# Tuning a nanobody against a bacterial SH3 domain

The target is a bacterial SH3 domain-containing protein, and the sequence used here may be just one domain of it. The binding site spreads across β-strands and neighbouring loops, mixing nonpolar, polar and charged side chains.

Target sequence: MSRYALLGLGVAASVLVAQAMPATAQRTGRCIVSDPTGTRLNVRNAPQGDVIGRLRNGTEVRIIDTARDHKGQPWAYVGYWRGGRIGWVFREFISCY

Starting nanobody: QVQLQESGGGLVQPGGSLRLSCAASGLISSINKMSWYRQAPGKERELVATTLSYSDFTQYADSVKGRFTISRDNAKNTVSLQMNSLKPEDTAVYYCNLIQVVNHRGYRYWGQGTQVTVSS

Structure prediction before any mutation:
């Protein structure tokens, strides 16, 4: 999780171990809507909240935040891949590269 | 109860072809999504291709478009991945993934993986 903040010389050199690139640095962050129900994916104002919109399968999105609902199902707060925020969707109904 | 069994991996030369198969056994909902993921050493698992049970929807990672084709046989609950024009960068363990919808809830299952090695 930690981002490297390179502050120049003088950081205690003993903490600069050979860094394996964090696995997440290789991901594009790009995801795609792939709802298996055959309908558009519902977008909600909260996990299990009110439907506020729908996304077509194939829409490119990014995950901004995650949460679980009271049944333990994972949800993602998404935005358009190169655009603004959208809302909460079932995490399992998007697929990330 | 639900099990996924991959097959078809192996060693192949650059430019060669392989066909992966994944059979889902157990009680499988008619509303499902089957996907191939892969994981190369030192990298995160990444989506390769996905397909839905009752739709023509398919999607591919940019790095495999035009070379790989996902297909499914709903009667057998089997998904296949035809991999053509293989490159060393395609070397990875390939995993089958099933998401099925039962009572408005998604359930995710993974296979054990099959190794694909592309080496001259």
């Amino acid at each position: 999780m930690s981002r490297y903040a390179l502050l120049g010389l003088g950081v205690a050199a003993s903490v600069l171990v050979a860094q394996a690139m964090p696995a997440t640095a290789q991901r594009t962050g790009r995801c795609i809507v792939s709802d298996p129900t055959g309908t558009r994916l519902n977008v909600r104002n909260a996990p299990q909240g009110d439907v506020i919109g729908r996304l077509r399968n194939g829409t490119e999105v990014r995950i901004i935040d995650t949460a679980r609902d009271h049944k333990g199902q994972p949800w993602a707060y998404v935005g358009y891949w190169r655009g603004g925020r959208i809302g909460w969707v079932f995490r399992e109904f998007i697929s990330c590269y | 109860q639900v099990q996924l069994q991959e097959s078809g991996g192996g060693l192949v030369q650059p430019g060669g072809s392989l066909r992966l198969s994944c059979a889902a056994s157990g009680l499988i909902s008619s509303i499902n999504k089957m996907s191939w993921y892969r994981q190369a050493p030192g990298k995160e698992r990444e989506l390769v291709a996905t397909t839905l049970s009752y739709s023509d929807f398919t999607q591919y990672a940019d790095s495999v478009k035009g070379r790989f084709t996902i297909s499914r046989d709903n009667a057998k609950n089997t998904v296949s991945l035809q991999m053509n024009s293989l490159k060393p960068e395609d070397t990875a363990v390939y995993y089958c993934n099933l998401i099925q919808v039962v009572n408005h809830r998604g359930y995710r299952y993974w296979g054990q993986g099959t190794q694909v090695t592309v080496s001259s």

Residues are numbered sequentially along each chain, not by an antibody scheme. At the start, the nanobody's first binding loop, CDR1, sits by the target's Ser34, Pro36 and Thr37. CDR2 extends toward target Ile32 and Asn57, CDR3 meets Gln73, Glu92 and Phe93, and the framework lies against Tyr97.

All structures and binding outcomes here are computed predictions, not lab measurements. Each variant is built on, and compared with, the best design so far, called the incumbent.

## 1. Ile99→Arg + Arg108→Ser

Against the target, the Ile99→Arg + Arg108→Ser variant is predicted to perform far worse than the incumbent. Both CDR3 residues originally meet target Glu92, Ile99 through packing and Arg108 through a salt bridge. The variant has no reliable pose, so it is unclear whether the relocated positive charge reaches the glutamate.

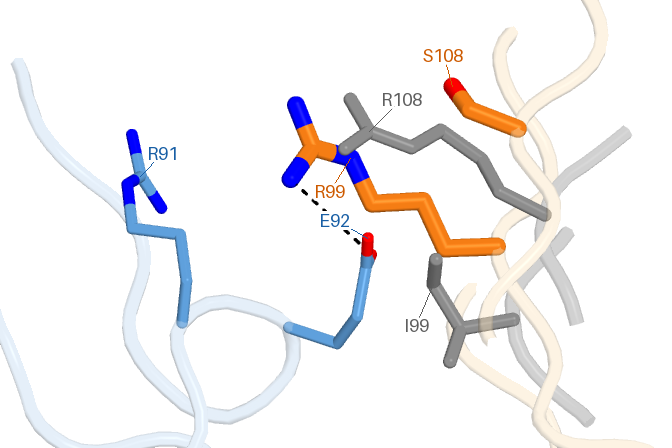
Ile99→Arg + Arg108→Ser near target Arg91 and Glu92, with old side chains gray, new ones orange and target residues blue. Each close-up shows one of several predicted models, with close polar atoms joined by dashes; the text counts only contacts that most of the models share.

## 2. Leu52→Lys + Phe57→Trp

Leu52→Lys + Phe57→Trp may render the binder far less potent than the incumbent, according to the prediction. In CDR2, Leu52 rests against target Asp35 and Pro36, and Phe57 against Ser34, Asn57 and Gly58. The variant cannot be placed with confidence. Either the added charge or the larger ring could be responsible.

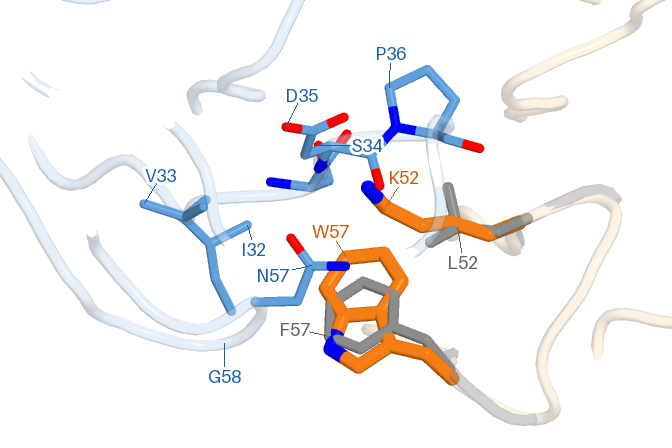
Leu52→Lys + Phe57→Trp, overlaid on the earlier pose, near target Ser34, Asp35, Pro36 and Asn57.

## 3. Ile99→Glu + Arg105→Glu

Predicted binding strength for Ile99→Glu + Arg105→Glu seems far lower than for the incumbent. Binder Arg105 originally touches target Gln73 and hydrogen-bonds to the Lys71 backbone. A glutamate at position 99 might repel target Glu92, but no dependable pose emerges to confirm this.

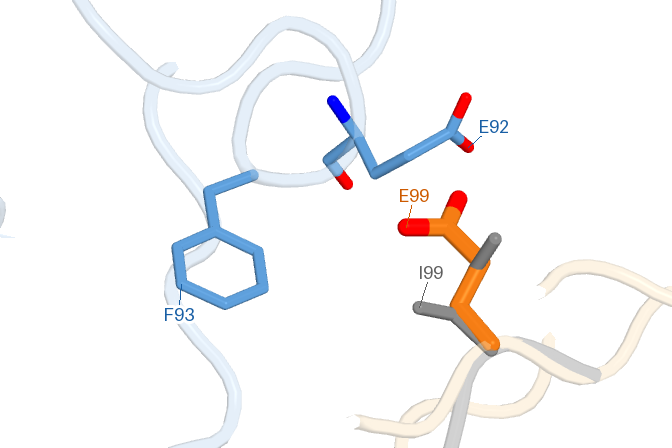
Ile99→Glu, overlaid on the earlier pose, beside target Glu92 and Phe93.

## 4. Phe57→Gln + Gln59→Val

The Phe57→Gln + Gln59→Val variant is expected to perform worse than the incumbent. It removes the CDR2 ring lying over target Ser34, Asn57 and Gly58, and shortens the side chain touching target Ile32. Lost packing is a plausible cause, though the new pose is uncertain.

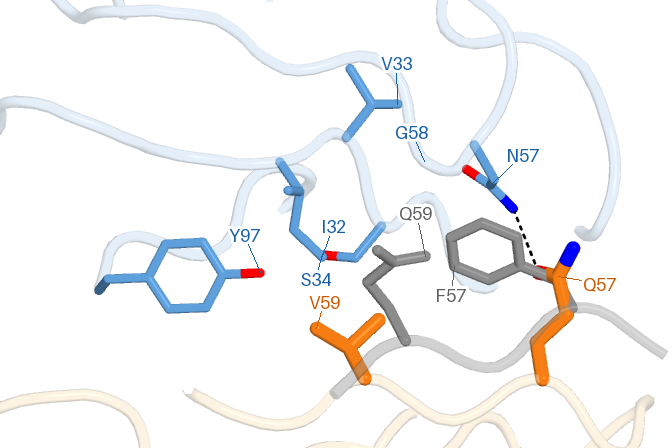
Phe57→Gln + Gln59→Val near target Ile32, Ser34, Asn57, Gly58 and Tyr97.

## 5. Ile99→Leu

Ile99→Leu is predicted to make the binder far more potent, and this variant becomes the incumbent. Where isoleucine touches only target Glu92, leucine also reaches Phe93. Leucine branches farther from the backbone, which may fit that aromatic ring better. The pose also shifts: binder Gln59 gains a backbone hydrogen bond to target Tyr97, while framework Glu44 loses its salt bridge to target Arg27.

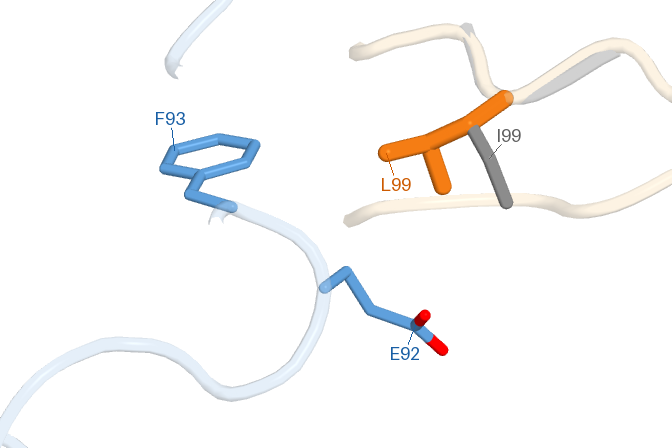
Ile99→Leu beside target Glu92 and Phe93, with the old binder overlaid on the new pose.

## 6. Lys33→Arg + Arg105→Glu

Computed binding for Lys33→Arg + Arg105→Glu seems far weaker than for the incumbent. Lys33 in CDR1 hydrogen-bonds to target Ser34, Ser95 and the Glu92 backbone, while Arg105 touches target Gln73. Arginine's broad tip may not fit where lysine's compact amine does, but the variant has no trustworthy pose and either mutation could be at fault.

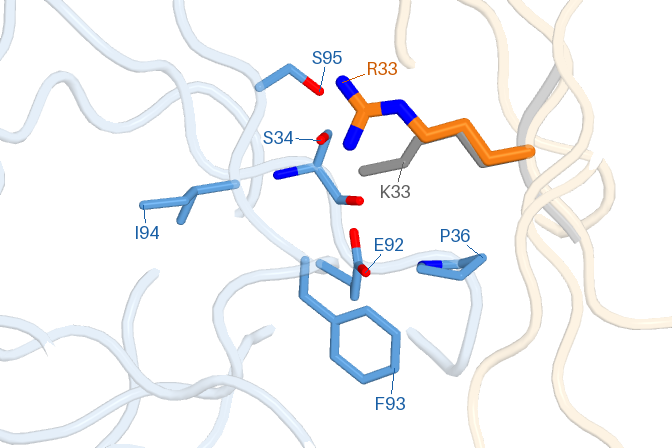
Lys33→Arg, overlaid on the earlier pose, among target Ser34, Pro36, Glu92 and Ser95.

## 7. Leu52→Phe + Arg105→Glu

The Leu52→Phe + Arg105→Glu variant is predicted to perform far worse than the incumbent. Phe52 keeps target Ser34 and Pro36 but loses Asp35, and Glu105 trades target Gln73 for a salt bridge with Lys71. Binder Thr50 and Tyr54 gain hydrogen bonds, while Gln59 loses its bond to target Tyr97. These mixed changes do not explain so large a drop.

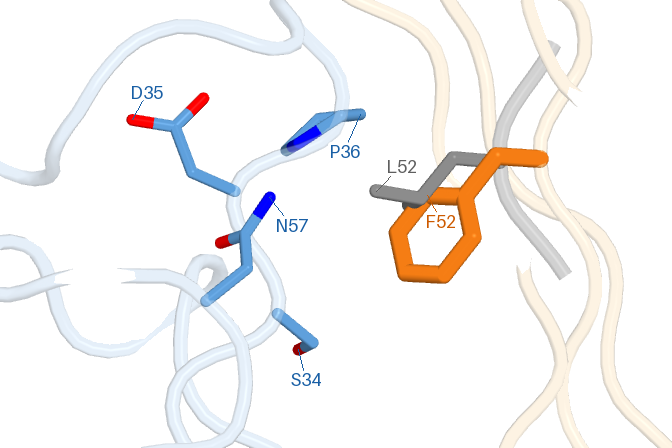
Leu52→Phe near target Ser34, Asp35, Pro36 and Asn57.

## 8. Gln59→Asn + His104→Arg

As modelled, Gln59→Asn + His104→Arg may render the binder more potent, and both mutations are carried forward. The shorter Asn59 keeps the contact with target Ile32 and the backbone bond to Tyr97, adding packing and further hydrogen bonding with that tyrosine. Binder Tyr60 also bonds to it through the backbone. Position 104 makes no steady contact before or after, so Asn59 is the likelier contributor, though it is not tested alone.

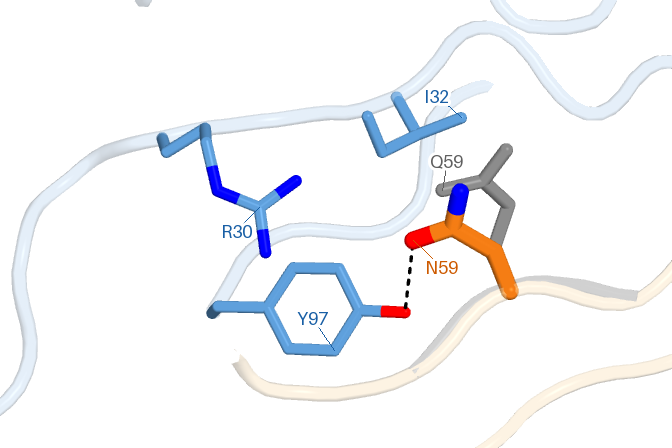
Gln59→Asn near target Arg30, Ile32 and Tyr97, with the old binder overlaid on the new pose.

## 9. Val101→Thr

Predicted binding strength for Val101→Thr seems level with the incumbent, which stays. This CDR3 position loses target Thr37 but keeps Phe93. Threonine has nearly the shape of valine, which may be why its hydroxyl is tolerated.

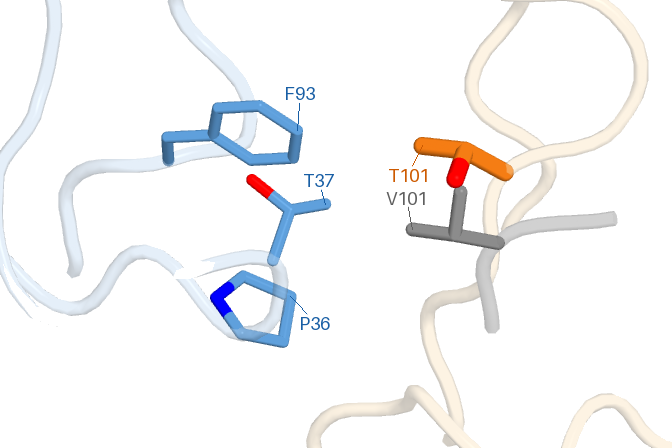
Val101→Thr near target Pro36, Thr37 and Phe93.

## 10. Leu99→Ile + Arg108→Ser

Against the target, Leu99→Ile + Arg108→Ser is expected to perform far worse than the incumbent. Ile99 no longer reaches target Phe93, and Ser108 only grazes Glu92, where arginine forms a salt bridge. The pose shifts, and binder Asn59 loses contacts with target Tyr97. Undoing the helpful leucine could account for much of this, so the cost of losing Arg108 remains unclear.

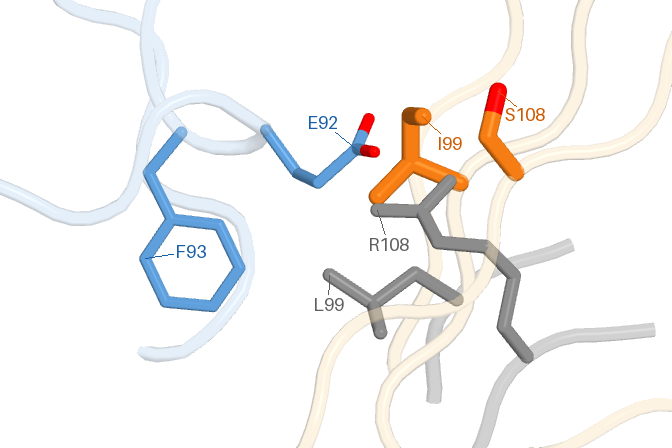
Leu99→Ile + Arg108→Ser beside target Glu92 and Phe93.

## 11. Lys33→Leu

Lys33→Leu is predicted to leave the binder far less potent than the incumbent. Leucine's side chain cannot donate the hydrogen bonds that lysine makes to target Ser34, Ser95 and the Glu92 backbone, and no convincing pose is found. This single change suggests that the polar network anchors the interface.

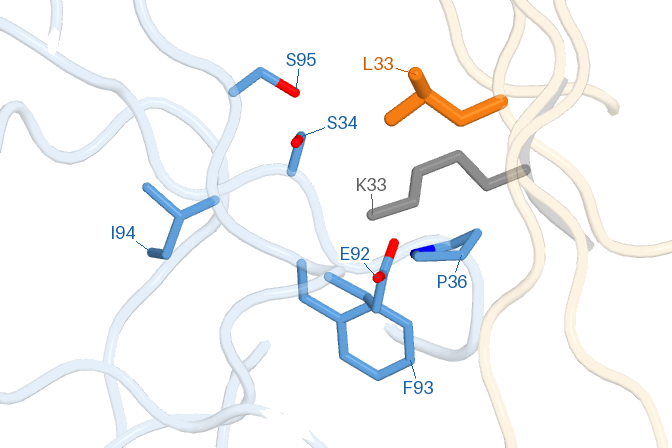
Lys33→Leu among target Ser34, Glu92 and Ser95.

## 12. Asn32→Asp

Modelled binding strength for Asn32→Asp seems lower than for the incumbent. This CDR1 residue goes from brushing target Pro36 to resting against it. However, the pose shifts, with binder Ile31 losing target Pro36 and Thr37, and Leu52 losing Asp35. A negative charge may be unwelcome near a target loop that already carries an aspartate.

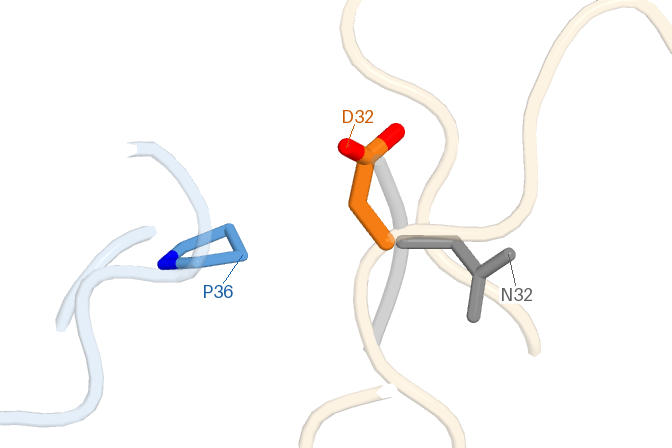
Asn32→Asp beside target Pro36, with the old binder overlaid on the new pose.

## 13. Thr50→Phe + Leu52→Ile

The Thr50→Phe + Leu52→Ile variant is predicted to perform better, and it becomes the incumbent. In CDR2, Thr50 hardly reaches target Ser95 and Tyr97, whereas Phe50 lies across Ile32, Ser34 and Ser95. Ile52 keeps target Ser34 and Pro36 but gives up Asp35. The ring plausibly fills spare room over the strands, although the effects of the two mutations cannot be separated.

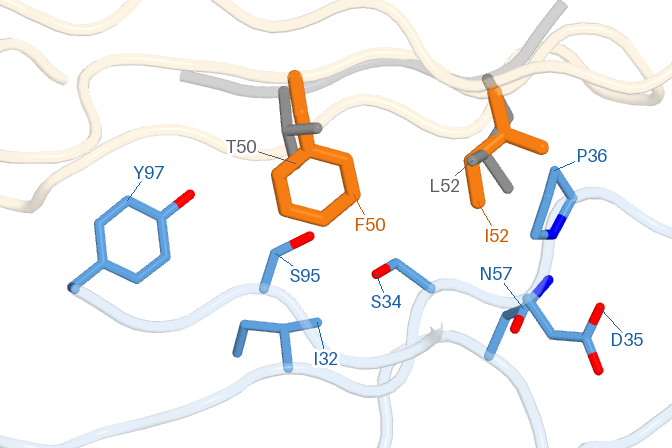
Thr50→Phe + Leu52→Ile near target Ile32, Ser34, Pro36 and Ser95.

## 14. Asn32→Asp + Asn59→Arg

Asn32→Asp + Asn59→Arg may make the binder less potent than the incumbent, the prediction suggests. Arg59 only skims target Ile32, Gly58 and Tyr97, losing asparagine's hydrogen bonds to the tyrosine, perhaps because it is too long. Asp32 again meets target Pro36 as the pose shifts and binder Ile31 loses its contacts.

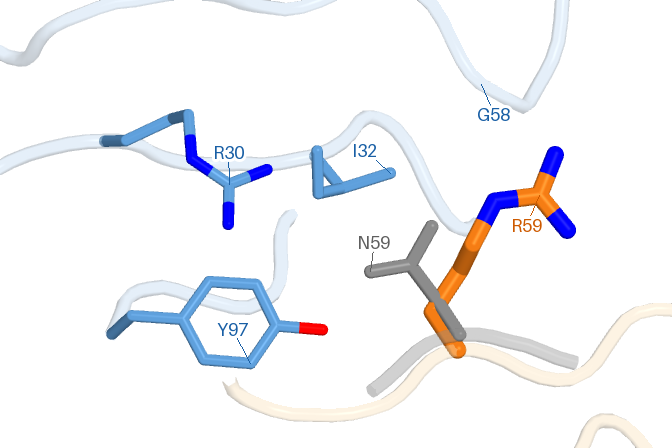
Asn59→Arg near target Arg30, Ile32, Gly58 and Tyr97.

## 15. Tyr54→Asn + Val101→Leu

Computed binding strength for Tyr54→Asn + Val101→Leu seems on par with the incumbent, so neither mutation is kept. In CDR2, Asn54 turns a glancing contact with target Pro36 into a hydrogen bond to its backbone. Leu101 touches target Phe93 as valine does. The new bond may do little more than replace one with water.

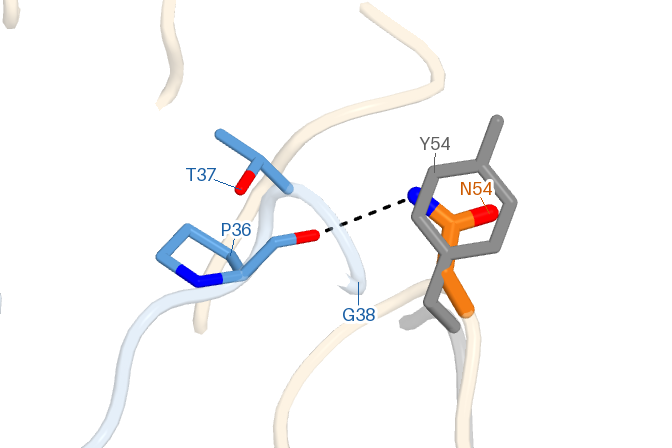
Tyr54→Asn near target Pro36, Thr37 and Gly38.

## 16. Asn32→Asp + Tyr54→Trp

The Asn32→Asp + Tyr54→Trp variant is expected to perform worse than the incumbent. Both positions go from grazing target Pro36 to pressing against it, and Trp54 also bonds to its backbone and reaches Gly38 and Thr39. Binder Ile31 keeps its contacts this time, so the contacts do not explain the decline. Asp32 is a suspect, since it is unfavorable alone.

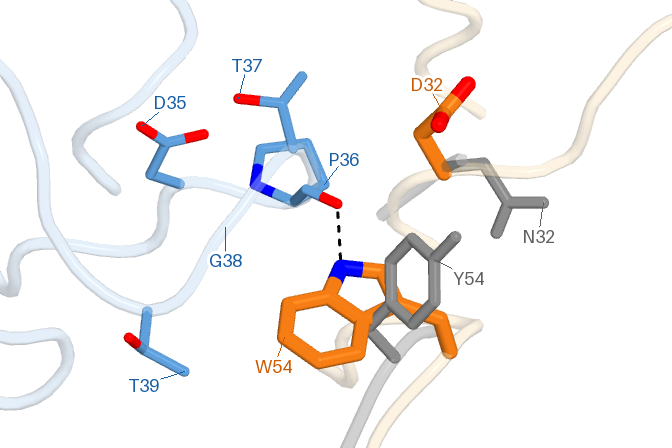
Asn32→Asp + Tyr54→Trp along the target loop from Asp35 to Thr39.

## 17. Ile31→Thr

Ile31→Thr is predicted to leave the binder about as potent as the incumbent, and it is not adopted. Threonine keeps this CDR1 position's contacts with target Pro36 and Thr37, suggesting that a smaller branched side chain is enough.

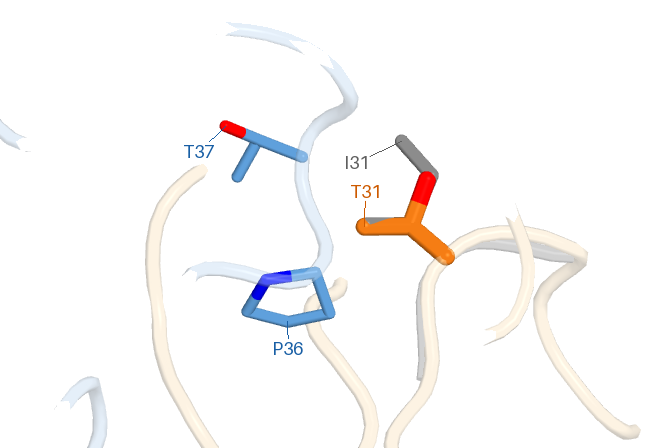
Ile31→Thr beside target Pro36 and Thr37.

## The best design

The best design is variant 13, carrying Thr50→Phe + Leu52→Ile + Gln59→Asn + Ile99→Leu + His104→Arg. It is predicted to bind far better than the starting nanobody, and its interface is modelled with confidence.

Final sequence: QVQLQESGGGLVQPGGSLRLSCAASGLISSINKMSWYRQAPGKERELVAFTISYSDFTNYADSVKGRFTISRDNAKNTVSLQMNSLKPEDTAVYYCNLLQVVNRRGYRYWGQGTQVTVSS

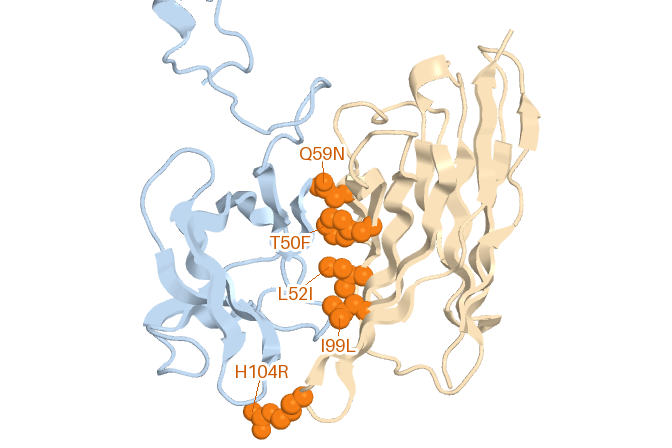
The final complex, with the target pale blue, the binder pale orange and side chains that differ from the start as orange spheres.

## What this target wants from a binder

The predictions most clearly favor lysine at binder position 33, donating hydrogen bonds to target Ser34, Ser95 and the Glu92 backbone, and leucine at 99, reaching target Glu92 and Phe93. The salt bridge from binder Arg108 to target Glu92 looks worth keeping, though it is never tested alone.

In CDR2, where the evidence comes from paired mutations, the favored design has phenylalanines at 50 and 57 against target Ile32, a branched aliphatic residue at 52 against Pro36, and a short amide at 59 bonding to Tyr97. Framework Leu47, Tyr60 and Ala61 also meet that tyrosine, and Asp62 pairs with target Arg30. Binder positions 31 and 101 appear more forgiving, as both accept threonine.

The predictions argue against aspartate at binder position 32 and leucine at 33. Less directly, they also disfavor charged residues at 52 or 99, arginine at 33 or 59, and glutamate at 105. Added contacts do not always improve predicted binding, and at position 99 the shape of a side chain matters greatly even when its size is unchanged.